A surface rich in methionine poses a particular chemical problem: its side chains are oily and flexible, and offer few directional interactions to hold a partner in register. The site considered here, on a DUF3887 domain-containing protein from Pseudotabrizicola, consisted of methionine-rich helices beside strands bearing several polar residues.

The target sequence was: MRLSLATLALCALPFSALADQVSDKLQSALDAYAKGDLKTATLDIAMASGALAMEKQARIVALLPEAPEGWTRSVNDDYTANLAMAGGGAGTEATYTDAGGNTMTVTITADSPMMMGMAGMFLNEQMLAMMGKLVEVPGAKLLEQDNSLTGLIDQRLMVTISGLPVEQMMPLVQQIDFEKLASFDAAS

The starting design, a 63-residue minibinder presenting two helices to the site, was: NALRRAQRYLRRFQRLLRRFQETDFPPDEERRVLRELARLFRRFKRAFRDPAIGDPDGRDDDR

All structures and effects reported here were computed with a structural model and, though plausible, remain untested by experiment.

The first trial combined Leu3Lys and Phe44Val. Leu3, on the binder's first helix, lay against target Ala86 and Met114, and Phe44, on the second, against target Met114, Met115 and Met118. Predicted affinity decreased, and no reliable binding geometry emerged. Added charge and lost bulk could each have disrupted this nonpolar patch.

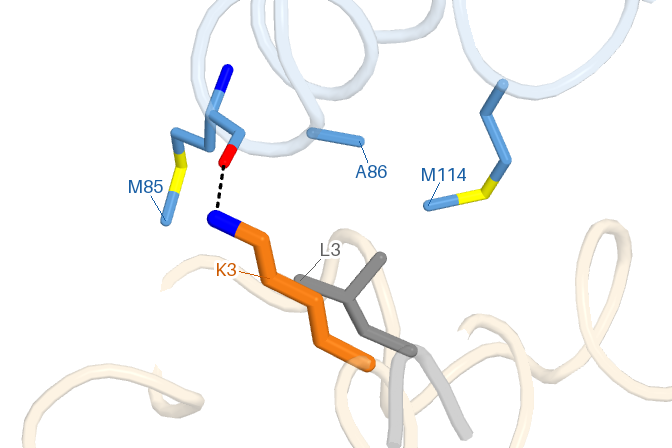
Leu3Lys is shown with target Met85, Ala86 and Met114, with the old side chain gray, the new one orange and target residues blue. Throughout, dashed lines are the polar contacts of just the one model drawn; only those that persist from model to model count as bonds in the text.

The second trial introduced Gln14Asn and Phe48Glu. Gln14 only grazed target Gly117, whereas Phe48 rested on target Leu83, Met114 and Met115. The pair was predicted to be strongly deleterious, leaving the binder's placement uncertain. Burying a carboxylate among hydrophobic side chains seemed the likelier cause.

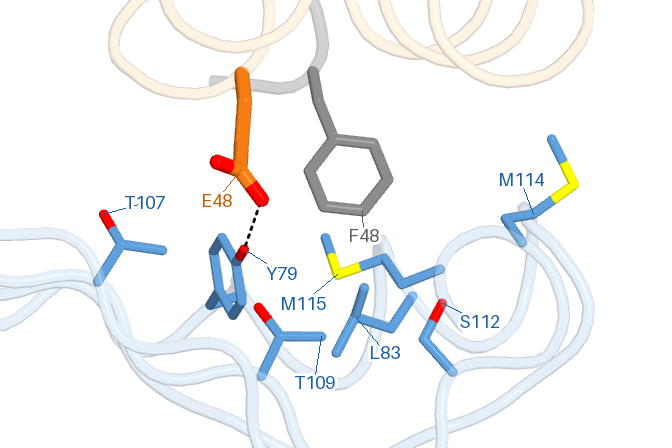
Phe48Glu is shown with target Leu83, Met114 and Met115.

In the third trial, Phe48Tyr altered the same ring, while Phe41Gln replaced a second-helix side chain nestled among target Met118, Met121, Phe122, Leu143 and Thr150. The variant greatly underperformed in silico and could not be positioned reliably. Both substitutions added polarity to largely oily surroundings, presumably at a desolvation cost.

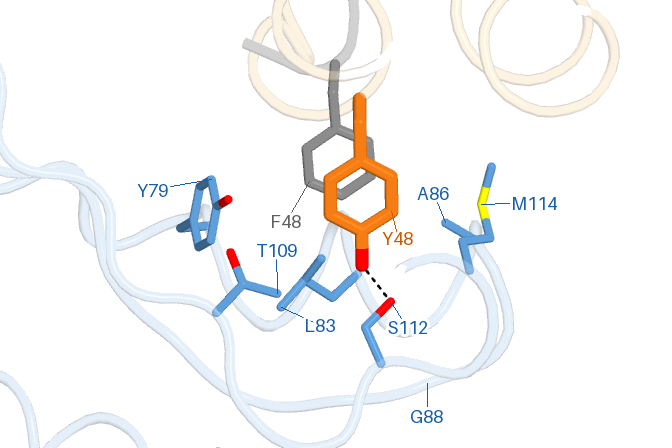
Phe48Tyr is shown with target Tyr79, Leu83 and Met114.

The fourth trial paired Leu3Ile, beside target Ala86 and Met114, with Lys45Glu, where the lysine had hydrogen-bonded to Gln145, Ser148 and Thr150 on the target's strands. This was predicted to be harmful. The new contacts were uncertain, but glutamate cannot donate hydrogen bonds as lysine does, which may have contributed.

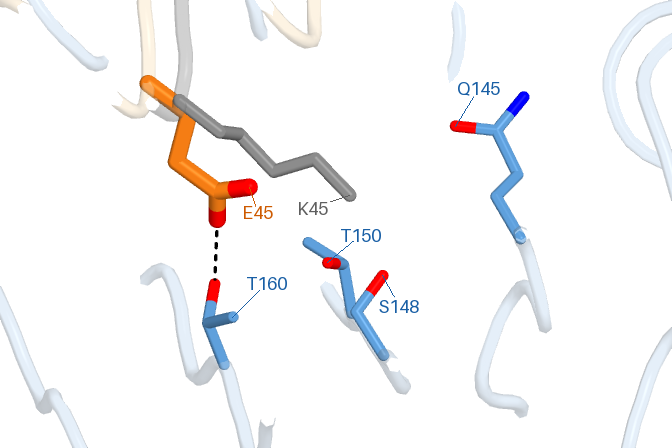
Lys45Glu is shown with target Gln145, Ser148 and Thr150.

The fifth trial made Leu34Val and Arg49His on the second helix, where Leu34 touched target Met130 and Arg49 hydrogen-bonded to target Ser162. Predicted affinity increased, and this variant replaced the starting design as the current lead. Val34 contacted target Met130 and Met131, and His49 settled on target Thr107. Binder Glu30 also reached Met130, although binder Arg42 lost its salt bridge to target Asp146. The shorter side chains may have let the helix sit more snugly.

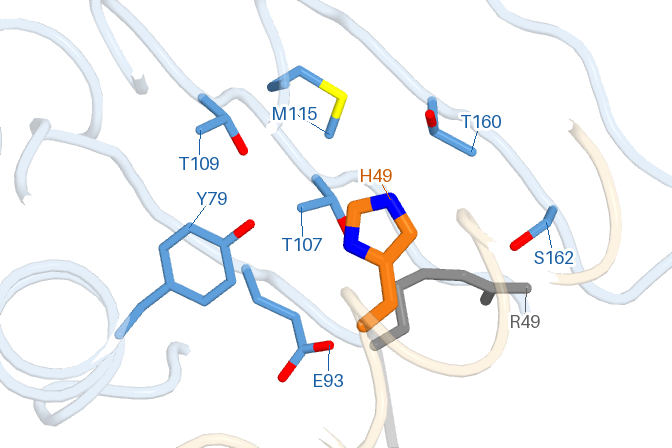
Arg49His is shown with target Glu93, Thr107 and Ser162.

The sixth trial tested Leu3Tyr, at target Ala86 and Met114, with Phe41Tyr, at target Met118, Met121, Phe122 and Thr150. It underperformed the current lead in silico. Tyr3 added contact with target Met85 and a hydrogen bond to the backbone of target Asn82, while Tyr41 exchanged target Thr150 for Gln145. Binder Lys45 lost its hydrogen bond to Thr150, so disturbance at the strands may have outweighed the gains.

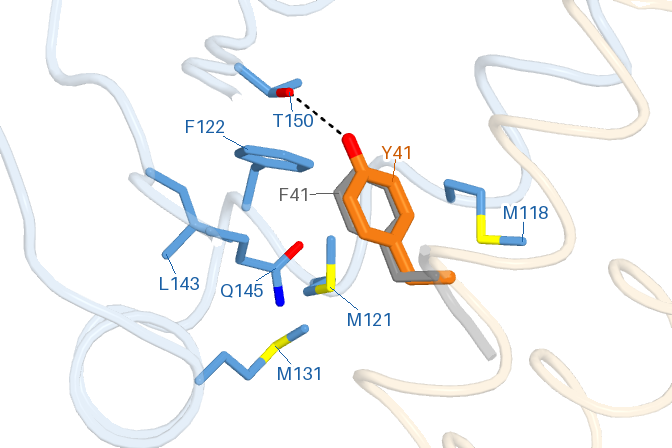
Phe41Tyr is shown with target Met121, Phe122, Gln145 and Thr150.

Ala6Arg and Leu40Phe, in the seventh trial, replaced residues that only brushed target Met114 and Met118, respectively. Predicted affinity decreased sharply, with no dependable model of the complex. Such marginal original contacts explained little, although larger side chains might have crowded the interface or the binder's own helices.

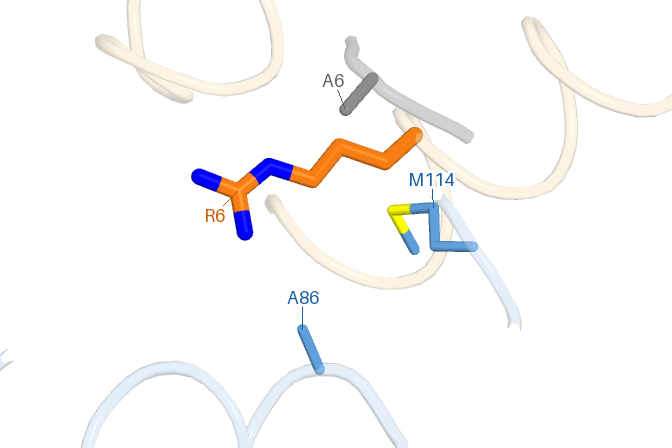
Ala6Arg is shown with target Ala86 and Met114.

The eighth trial introduced Val34Lys, where valine met target Met130 and Met131, and His49Lys, where histidine met target Thr107. Together they were predicted to be very harmful, and the binding mode became uncertain. A charge against the methionines was a plausible cause, though its effect was not isolated.

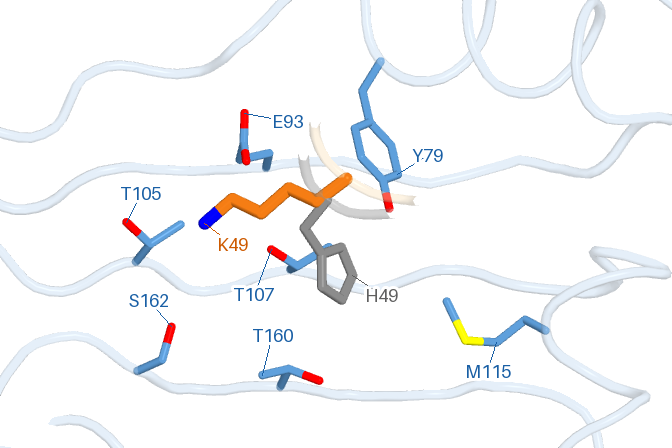
His49Lys is shown with target Glu93, Thr107 and Ser162.

The ninth trial combined Phe20Ala, at a first-helix ring resting on target Met127, with Phe44Tyr, facing target Met114, Met115 and Met118. A large decrease in predicted affinity followed, without a trustworthy geometry. Removing one ring and adding a hydroxyl to the other could both have spoiled packing against methionine.

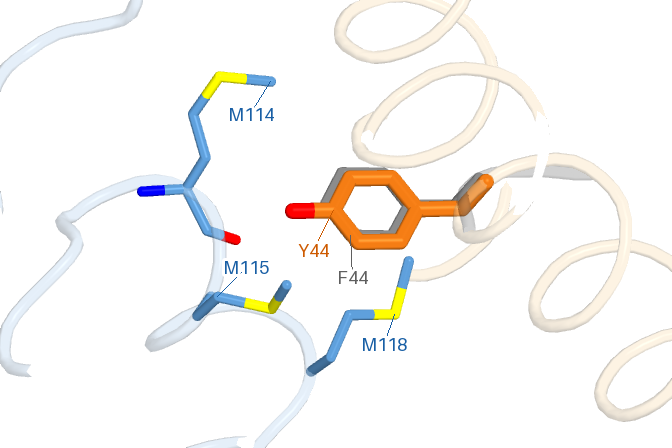
Phe44Tyr is shown with target Met114, Met115 and Met118.

In the tenth trial, Gln7Ile replaced a residue lying against target Met114, and Leu40Glu one skimming target Met118. The combination was predicted to be deleterious. Ile7 scarcely reached Met114 and Glu40 remained peripheral, although binder His49 gained contact with target Thr160. Branched isoleucine may have lacked glutamine's reach, or glutamate may have unsettled the binder's own packing.

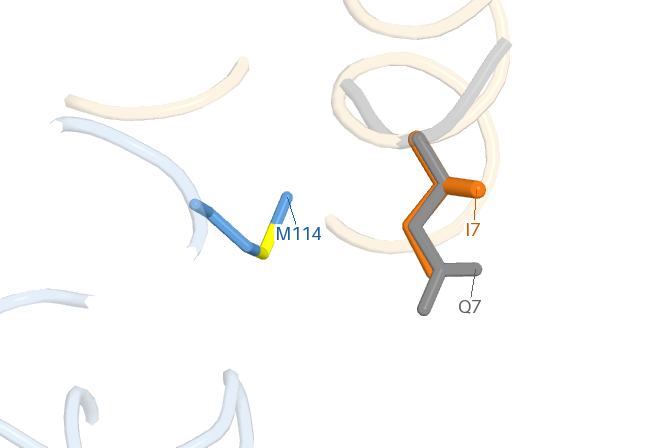
Gln7Ile is shown with target Met114.

The eleventh trial made Leu37Tyr and Phe41Met. Leu37 lightly touched target Met127 and Met131, while Phe41 sat among target Met118, Met121, Phe122 and Thr150. The variant underperformed severely in silico, and its contacts could not be assigned with confidence. Flexible methionine may have been a poor replacement for a rigid ring, or tyrosine too bulky a turn away.

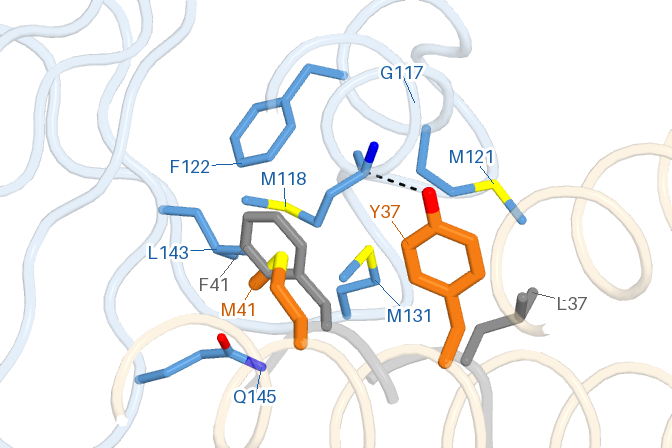
Phe41Met and Leu37Tyr are shown with target Met118, Met121, Phe122 and Met131.

The twelfth trial paired Leu17Phe with Ala38Asp. Leu17 contacted target Met127, while Ala38 touched target Met131 and hydrogen-bonded through its backbone to target Gln145. The substitutions were predicted to be beneficial, and both entered the current lead. Phe17 spread across target Gly120, Met121 and Met127, and Asp38 kept Met131 while hydrogen-bonding to Gln145. Binder Phe13 and Leu37 now pressed on Met127, and binder Arg31 on target Met130. This broader coverage probably outweighed the losses, which included the bond from binder Lys45 to target Ser148.

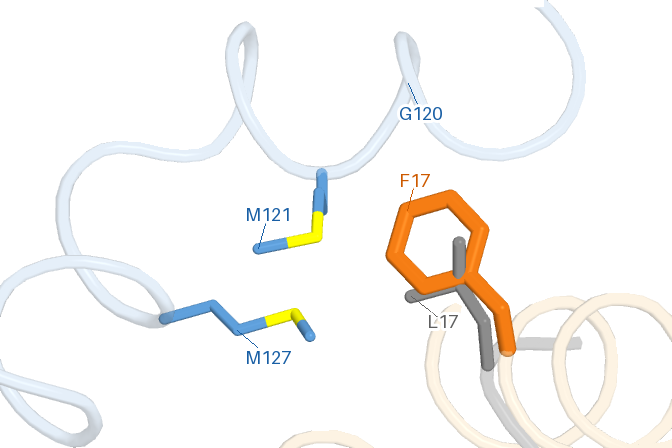
Leu17Phe is shown with target Gly120, Met121 and Met127.

The thirteenth trial tested Leu40Val, at the fringe of target Met118, with Phe41Leu, where the ring now met target Met121, Phe122 and Met131. Predicted affinity decreased greatly. Val40 made no lasting target contact, and Leu41 reached target Met118, Met121 and Met131 but not Phe122. Binder Leu3, Phe13 and Arg42 also lost contacts, suggesting that the aromatic pairing had helped seat both helices.

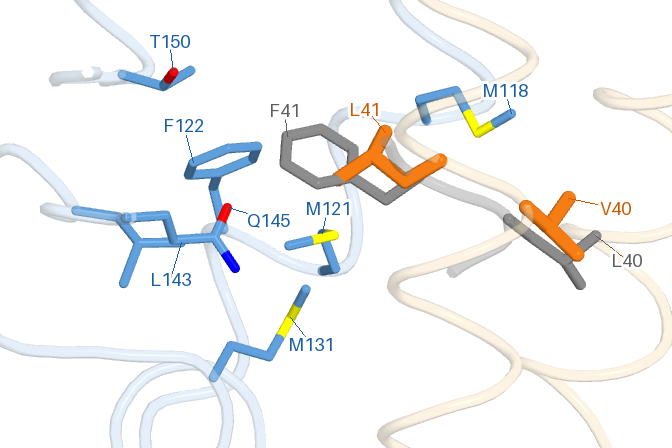
Phe41Leu and Leu40Val are shown with target Met118, Met121, Phe122 and Met131.

In the fourteenth trial, Ala6Leu enlarged a residue just within reach of target Met114, and Phe44Val shrank one spanning target Met114, Met115 and Met118. The exchange was predicted to be harmful. Leu6 engaged Met114, but Val44 retained only Met118, and binder Phe48 lost target Thr109. Added bulk on the first helix apparently could not replace the ring on the second.

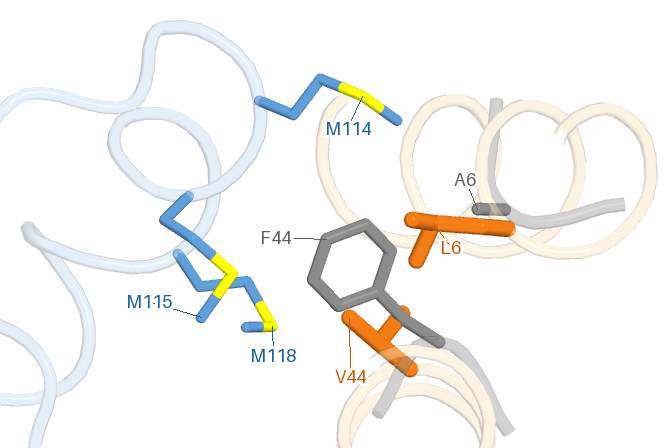
Phe44Val and Ala6Leu are shown with target Met114, Met115 and Met118.

The fifteenth trial joined Phe20Tyr, against target Met127, to Pro51Ser, at a second-helix position without persistent target contact. This was predicted to be helpful, and both substitutions were carried forward. Tyr20 kept Met127, and Ser51 grazed target Asn82. Binder Glu30 hydrogen-bonded to target Gln126 and regained Met130, while binder His49 left target Thr107 to hydrogen-bond with Glu93. Removing proline may have relaxed the helix, though tyrosine could also have suited the polar rim.

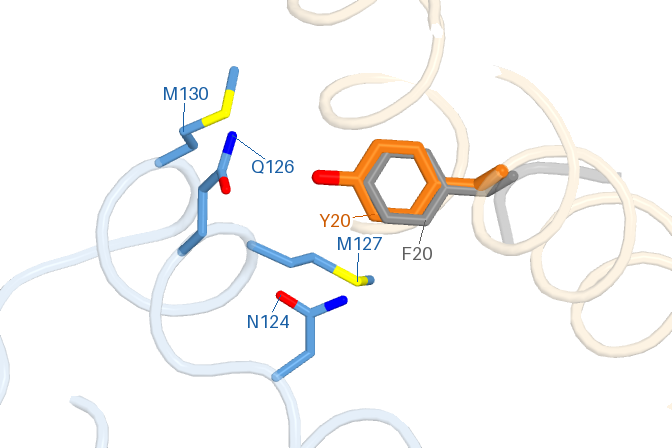
Phe20Tyr is shown with target Asn124, Gln126, Met127 and Met130.

The sixteenth trial combined Phe41Tyr, among target Met121, Phe122, Met131 and Thr150, with Asp55Asn, at a loop position lacking stable target contact. The pair was predicted to be neutral and was not retained. Tyr41 kept all those partners except Thr150, and Asn55 remained unengaged. The hydroxyl thus seemed tolerable here, so the sixth trial's decline may have reflected Leu3Tyr or the earlier background.

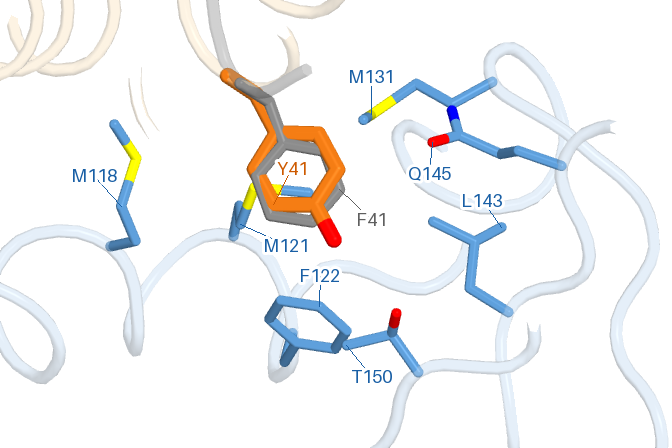
Phe41Tyr is shown with target Met121, Phe122, Met131 and Thr150.

The best design came from the fifteenth trial and carried Leu17Phe, Phe20Tyr, Leu34Val, Ala38Asp, Arg49His and Pro51Ser. It far outperformed the starting design in silico, with a confidently modelled interface.

Its sequence was: NALRRAQRYLRRFQRLFRRYQETDFPPDEERRVVRELDRLFRRFKRAFHDSAIGDPDGRDDDR

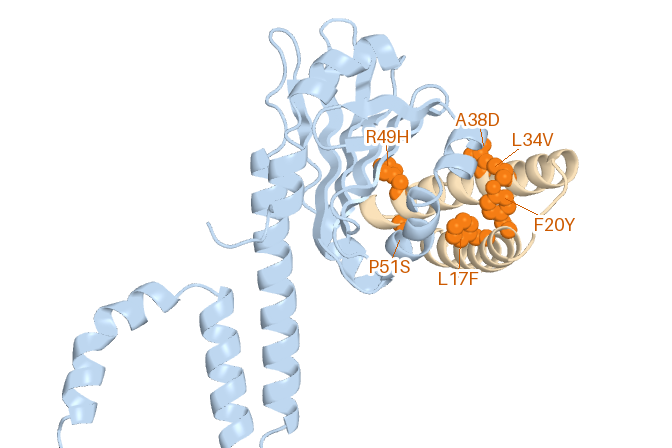
The final complex is shown with the target pale blue, the binder pale orange and the side chains that differ from the start as orange spheres.

Although paired substitutions left individual contributions uncertain, the predictions favored an aromatic-rich binder face over the target's methionines. Binder Phe41 met target Met121, Phe122 and Met131, while Phe44 and Phe48 covered target Met114 and Met115. Rings at binder positions 13, 17 and 20 gathered around target Met127, with aliphatic residues at 3, 10, 34 and 37 completing the surface. Polar side chains were favored where they had partners: binder Glu30, Asp38, Arg42, Lys45 and His49 met target Gln126, Gln145, Asp146, Thr150 and Glu93, respectively. The predictions disfavored variants that removed the rings at binder positions 20, 41, 44 or 48, placed charge at 3, 6, 34, 40 or 48, reversed the charge at 45, or added a hydroxyl at 44 or 48.